User: The target is Thiamine S protein from Methanoplanus.

Target sequence: MRCKFTLTKENITKEAEFEEGTPLSDLLFNCGIIPDTVIIELNGRIIPEDEPAEEADYDVVTTASRG

Starting nanobody, numbered sequentially along the chain: QVQLQESGGGLVQAGDSLRLSCAASGRTDSTSIMGWFRQAPGKEREFVAGIYVSDDSAHYADFVKGRFTISRDNVKNTVYLQMNSLKPEDTAVYYCAASTVTIEGGEPEYSLYWGQGTQVTVSS

Co-folded model of the target and the binder:
């Protein structure tokens, strides 16, 4: 299975391959993204990082605020 | 081409502390991030804590609530998870993970590596 993560602030797109049931947090980590540093959106909805990934184009928004 | 070995798990009582270690070996010079995940029986694996190798900035899942601290020894390529105020719901297999990046043809290529896991059991 394949999906895309688009880092909307950075305008960078990353692809991930995964087996069914793989959590989004694993895929983010594989792409060099620490999961709790971002918000994941699909079709305007916020998707929890612990949900299984689907074949979709996710928007990933880096949160700058936790300083 | 990175091997990860966790240690430090065990059986403890609620309120106790444990320190997990993860030693990285092999081709570790391309490691981008290191971190910890956990998987409790019947649950999906979840992110716990991560650290960027470039600047040692640490980040935590919300459920950690300041109880755990991730740190790294840059000389030993070892990452630690200090777990304080442990609760029965922290019972899980804890996995070390590392993502490496290499530049192939001008493009980054990432690889994900996992350790075998170390069991942490917290009894009430």
């Amino acid at each position: 299975m394949r999906c895309k993560f688009t880092l909307t602030k950075e305008n960078i797109t990353k692809e991930a391959e995964f087996e069914e049931g793989t959590p989004l947090s694993d895929l983010l980590f594989n792409c060099g993204i620490i999961p709790d540093t971002v918000i994941i959106e699909l079709n305007g909805r916020i998707i929890p990082e612990d949900e299984p990934a689907e074949e979709a184009d996710y928007d990933v928004v880096t949160t700058a605020s936790r300083g | 081409q990175v091997q990860l070995q966790e240690s430090g798990g065990g059986l403890v009582q609620a309120g106790d502390s444990l320190r997990l270690s993860c030693a990285a070996s092999g081709r570790t010079d391309s490691t981008s991030i290191m971190g910890w995940f956990r998987q409790a029986p019947g649950k999906e694996r979840e992110f716990v804590a991560g650290i960027y190798v470039s600047d040692d900035s640490a980040h935590y899942a919300d459920f950690v609530k300041g109880r755990f601290t991730i740190s790294r020894d840059n000389v030993k390529n070892t990452v630690y998870l200090q777990m304080n105020s442990l609760k029965p719901e922290d019972t899980a297999v804890y996995y070390c993970a590392a993502s490496t990046v290499t530049i192939e043809g001008g493009e980054p290529e990432y690889s994900l590596y996992w350790g075998q896991g170390t069991q942490v059991t917290v009894s009430s």

Advisor: Every structure and outcome here comes from computation, not from measurement.

User: Does A98→Y + L112→F in the binder improve recognition of the target?

Advisor: No, predicted recognition is about the same, so neither swap stays. In CDR3, A98 grazes target F29, while L112 lies against F29 and N30 and hydrogen-bonds to N30 through its backbone. The mutant has no reliable pose, leaving the new rings' contacts unknown.

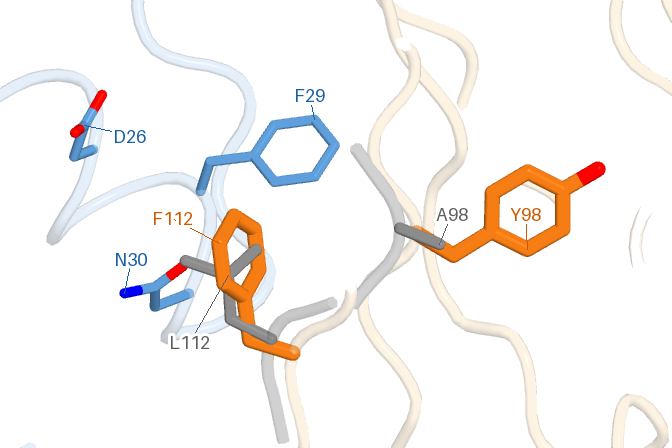
A98→Y + L112→F near target D26, F29 and N30, with old side chains gray, new ones orange and target residues blue. These views use one predicted model apiece and draw its polar contacts as dashes; the text counts only contacts that most of the models share.

User: Does G50→I + Y52→H make a better or a worse binder?

Advisor: A worse one, by prediction, and both are dropped. In CDR2, G50 skims target I34 and Y52 rests on it. Isoleucine may crowd that spot, but the mutant's placement is too uncertain to tell.

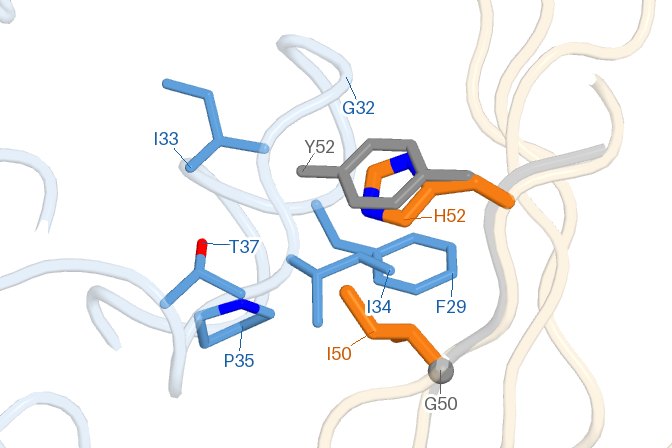
G50→I + Y52→H laid onto the earlier pose, near target F29, I34 and P35.

User: True or false: Y52→H + L112→V weakens binding.

Advisor: False; predicted binding barely shifts, and the starting design stays. Both swaps shrink side chains that touch the target, at I34 and at F29 and N30 respectively. No dependable pose shows what replaces those contacts.

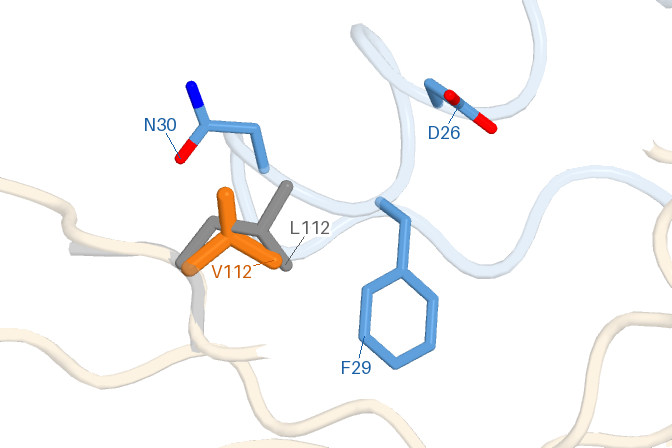
L112→V beside target D26, F29 and N30.

User: Does Y52→E + Y110→D + L112→P improve recognition?

Advisor: Yes, predicted recognition improves, making this the best design so far. E52 only brushes target I34. CDR3's D110 gives up the tyrosine's hydrogen bond to target K14 and its packing on C31 and G32, and sits near the like-charged E17. P112 still covers target F29 and N30.

Those changes look unpromising, but binder V101 and P108 now reach target C31, and T102 forms a backbone hydrogen bond with K14. The loop may be settling differently, though no single swap can be credited.

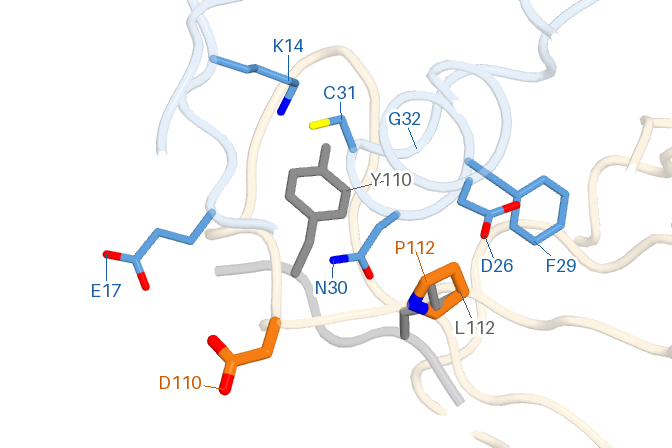
Y110→D + L112→P near target K14, E17, F29 and N30.

User: Is the binder better or worse with G105→D + G106→P?

Advisor: Neither; it is predicted to be comparable, so the CDR3 glycines stay. Both skim target K14. D105 adds a backbone hydrogen bond to K14, P106 brushes T13 and K14, and binder E44 reaches target P52, without evident benefit.

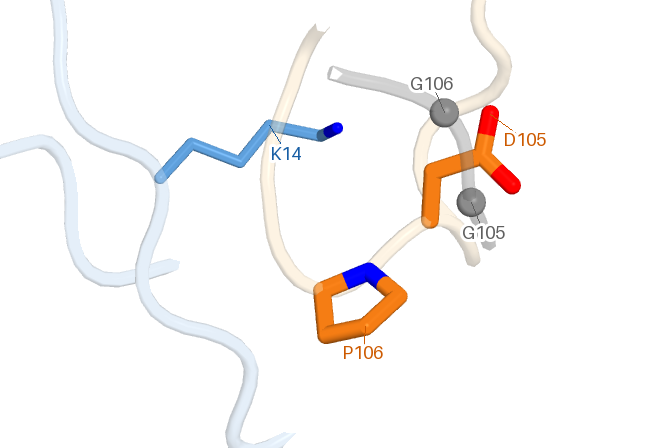
G105→D + G106→P beside target K14.

User: True or false: M34→L + S99→D weakens binding.

Advisor: True, predicted binding is far weaker, and both are discarded. CDR1's M34 hardly touches target F29, but CDR3's S99 packs against it and hydrogen-bonds to the backbone of F29 and N30. A carboxylate could be repelled by backbone oxygens there, though no reliable pose supports that inference.

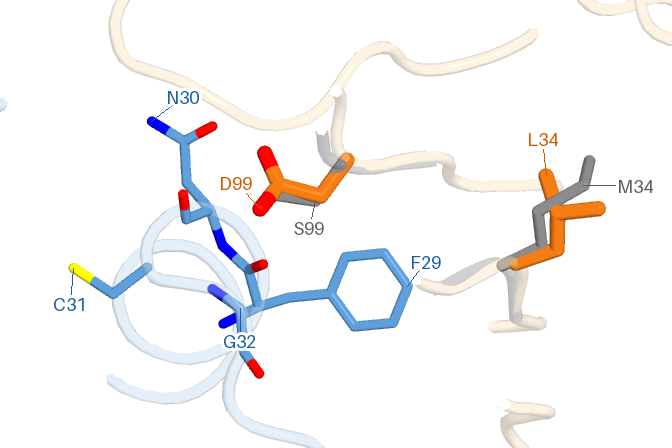
M34→L + S99→D laid onto the earlier pose, near target F29, N30, C31 and G32.

User: Does E109→H + P112→Y improve recognition?

Advisor: Yes, the predicted gain is large, and this becomes the best design so far. In CDR3, H109 has no steady contact where E109 made a backbone hydrogen bond to target N30. Y112 keeps the proline's contact with N30 but not F29.

Binder I33 now meets target I33, and binder F47 reaches F29. Binder S99 trades its F29 contacts for a hydrogen bond to the G32 backbone, while V101 leaves C31. Removing an acid near a largely acidic surface may help, but these contacts don't clearly explain the gain.

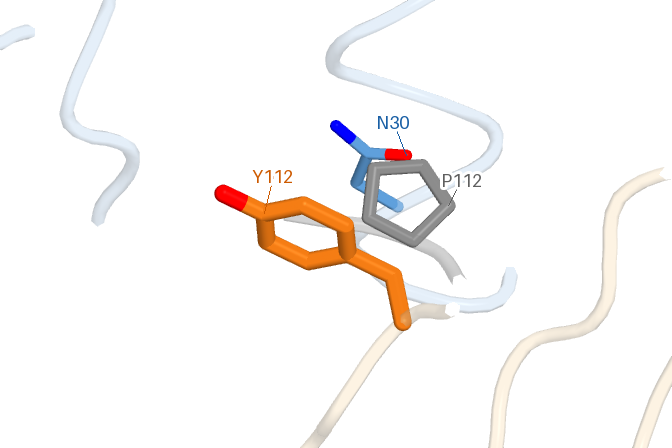
P112→Y beside target N30, with the old binder laid onto the new pose.

User: Better or worse with I51→D + Y112→N?

Advisor: Far worse in the prediction, so neither stays. CDR2's I51 only grazes target I34 and typically faces the nanobody's core, where a charge would be costly. N112 also removes the ring lying against target N30. Either could matter, and the mutant finds no convincing pose.

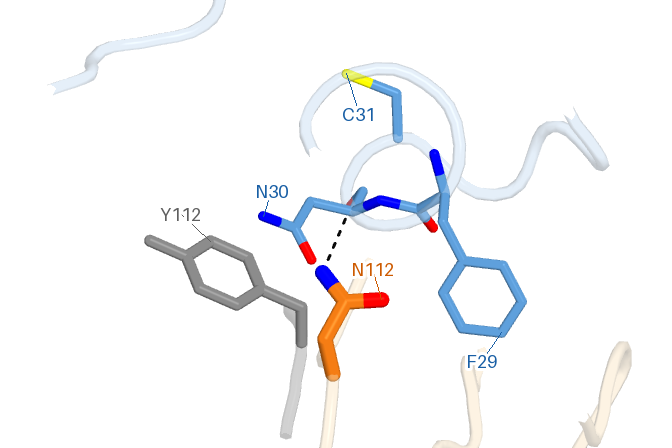
Y112→N near target F29, N30 and C31.

User: True or false: M34→V + H59→M weakens binding.

Advisor: True, it is predicted to weaken, and both are rejected. V34 still skims target F29, and CDR2's M59 touches I34 and T37 as histidine does. Framework F37 loses target D26 and F47 loses F29, but those small changes are an uncertain explanation.

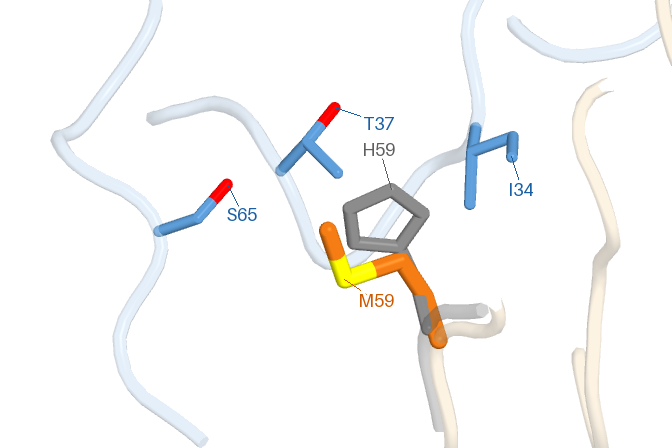
H59→M near target I34, T37 and S65.

User: Does I51→L + A98→M improve recognition?

Advisor: Yes, modelled recognition improves, and both join the best design so far. As before, these positions merely brush target I34 and F29, respectively, so the effect may come through the binder's internal packing. Binder E52 now rests on target I34. The same two framework contacts vanish as in the previous mutant, so losing them need not be harmful.

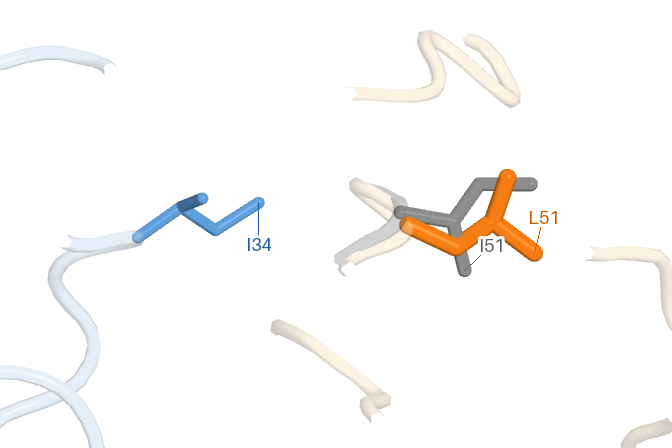
I51→L beside target I34.

User: Does S32→Y + M34→A give a better or a worse binder?

Advisor: A worse one, as computed, so both are dropped. CDR1's Y32 packs against target G32, which serine only skims, and A34 still grazes F29. However, binder E52 loses target I34. Alanine may leave a cavity beneath CDR1, though the swaps aren't separated.

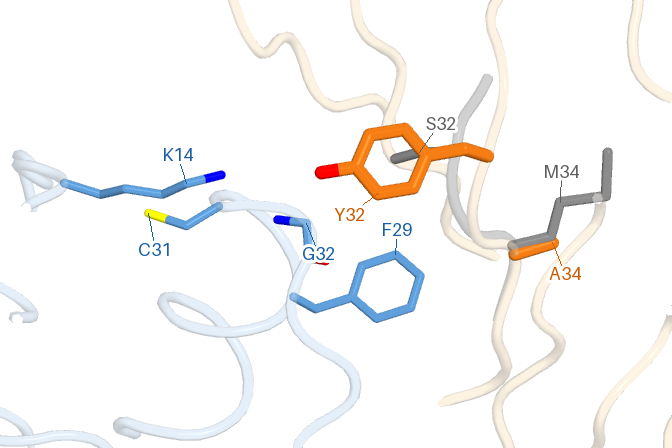
S32→Y + M34→A near target K14, F29, C31 and G32.

User: True or false: S99→V + Y112→P weakens binding.

Advisor: False, predicted binding strengthens, giving a new best design so far. S99 hydrogen-bonds to the backbone of target N30 and G32, whereas V99 packs against both and against F29. P112 keeps the N30 contact, and binder I33 leaves target I33. Nonpolar cover beside F29 plausibly outweighs the lost hydrogen bonds, but proline may contribute too.

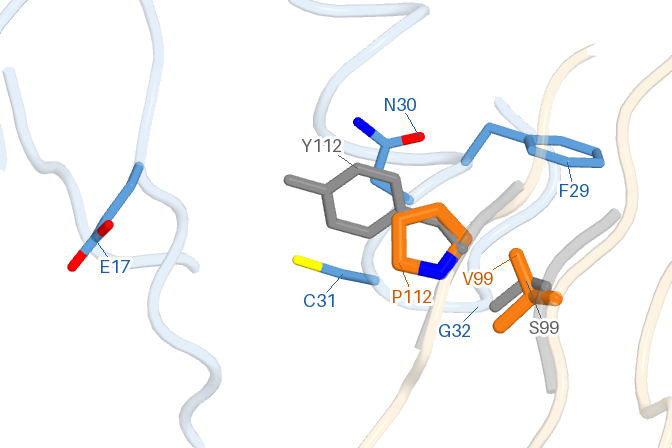
S99→V + Y112→P near target F29, N30, C31 and G32.

User: Does I33→V + G35→Y improve recognition?

Advisor: No, predicted recognition worsens sharply, and neither is kept. Binder I33, in CDR1, spans target F29, G32 and I34, while G35 just brushes F29. Valine may cover less and tyrosine may not fit, but there is no trustworthy pose to check.

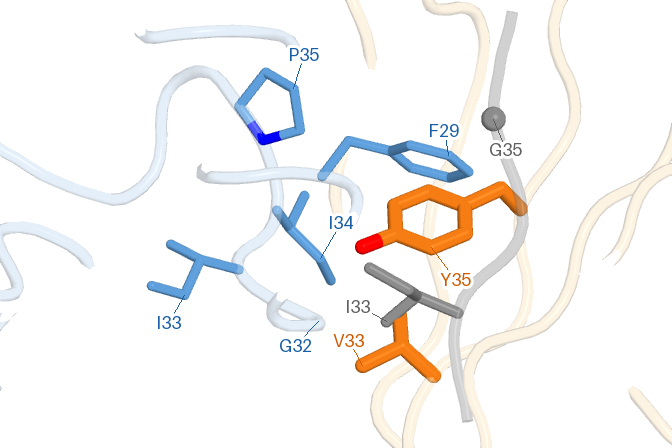
I33→V + G35→Y near target F29, G32 and I34.

User: Better or worse with G35→D + P112→Q?

Advisor: Much worse by prediction, so both are discarded. Aspartate would put a charge near target F29, and glutamine replaces the proline against N30. The pose is again unreliable. Both replacements of G35 accompany large losses, hinting at little room there.

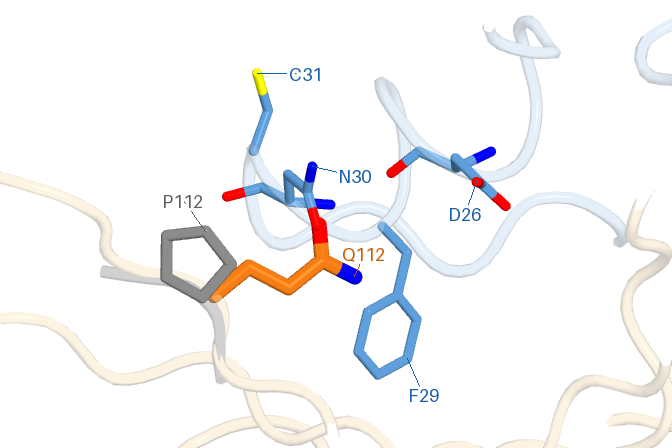
P112→Q laid onto the earlier pose, near target D26, F29, N30 and C31.

User: True or false: G50→I + E52→I weakens binding.

Advisor: True, modelled binding weakens, and neither stays. I50 reaches target F29, I34 and P35, where glycine only skims I34, and I52 retains the I34 contact. Yet binder F37 loses target S25 and F47 loses I34. Since G50→I also appears in an earlier setback, its bulk may push the framework away.

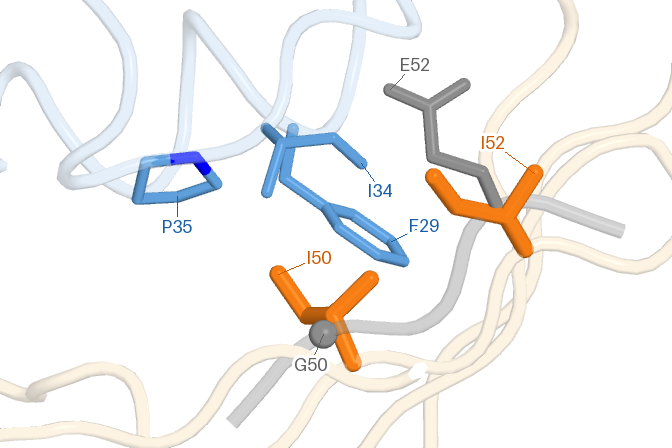
G50→I + E52→I near target F29, I34 and P35.

User: Does L51→I + V99→S + D110→Y improve recognition?

Advisor: No, predicted recognition worsens, so these reversions are dropped. I51 still grazes target I34, and S99 exchanges valine's packing for a hydrogen bond to the N30 backbone. D110 by now forms a salt bridge with target K14 and touches C31; Y110 packs against K14, C31 and G32 but cannot pair charges. Binder I33 regains target I33. The lost salt bridge and valine packing are plausible causes, neither isolated.

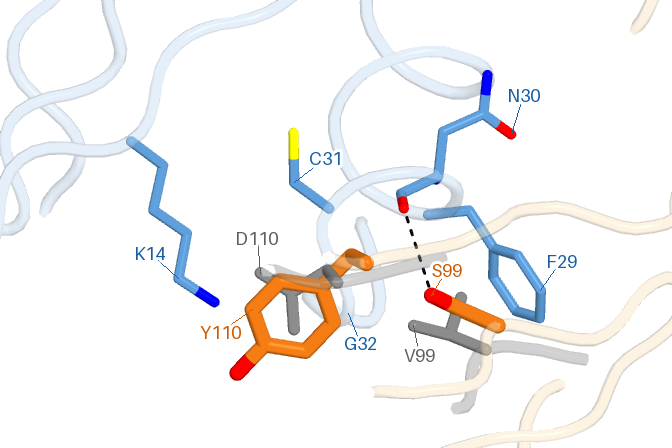
V99→S + D110→Y near target K14, F29, N30, C31 and G32.

User: Which design is best overall, and what does this target want?

Advisor: The best carries I51→L + Y52→E + A98→M + S99→V + E109→H + Y110→D + L112→P. It is predicted to bind far better than the start, with a confidently modelled interface.

Final sequence: QVQLQESGGGLVQAGDSLRLSCAASGRTDSTSIMGWFRQAPGKEREFVAGLEVSDDSAHYADFVKGRFTISRDNVKNTVYLQMNSLKPEDTAVYYCAMVTVTIEGGEPHDSPYWGQGTQVTVSS

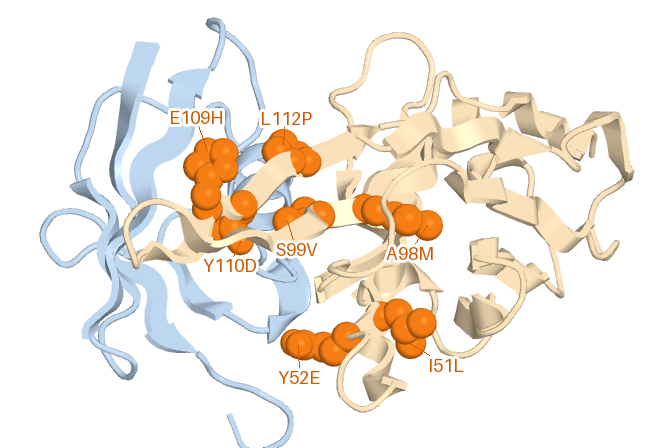
The final complex, with the target pale blue, the binder pale orange and side chains that differ from the start as orange spheres.

The predictions favor nonpolar cover for target F29 and I34. Binder I33 touches both, F37, A97 and V99 meet F29, and F47, E52 and H59 meet I34. Against target N30, they favor proline or tyrosine at binder 112, with W114 supplying a hydrogen bond. Complementary charges complete the interface: binder R45 pairs with target D26, and D110 with K14. Binder D62 remains near the like-charged target D36, an untested weak point.

The predictions lean toward keeping binder G35, G50 and M34, and away from aspartate at 51 or 99 and amide side chains at 112. Because swaps always come in groups, these preferences are inferences about individual positions.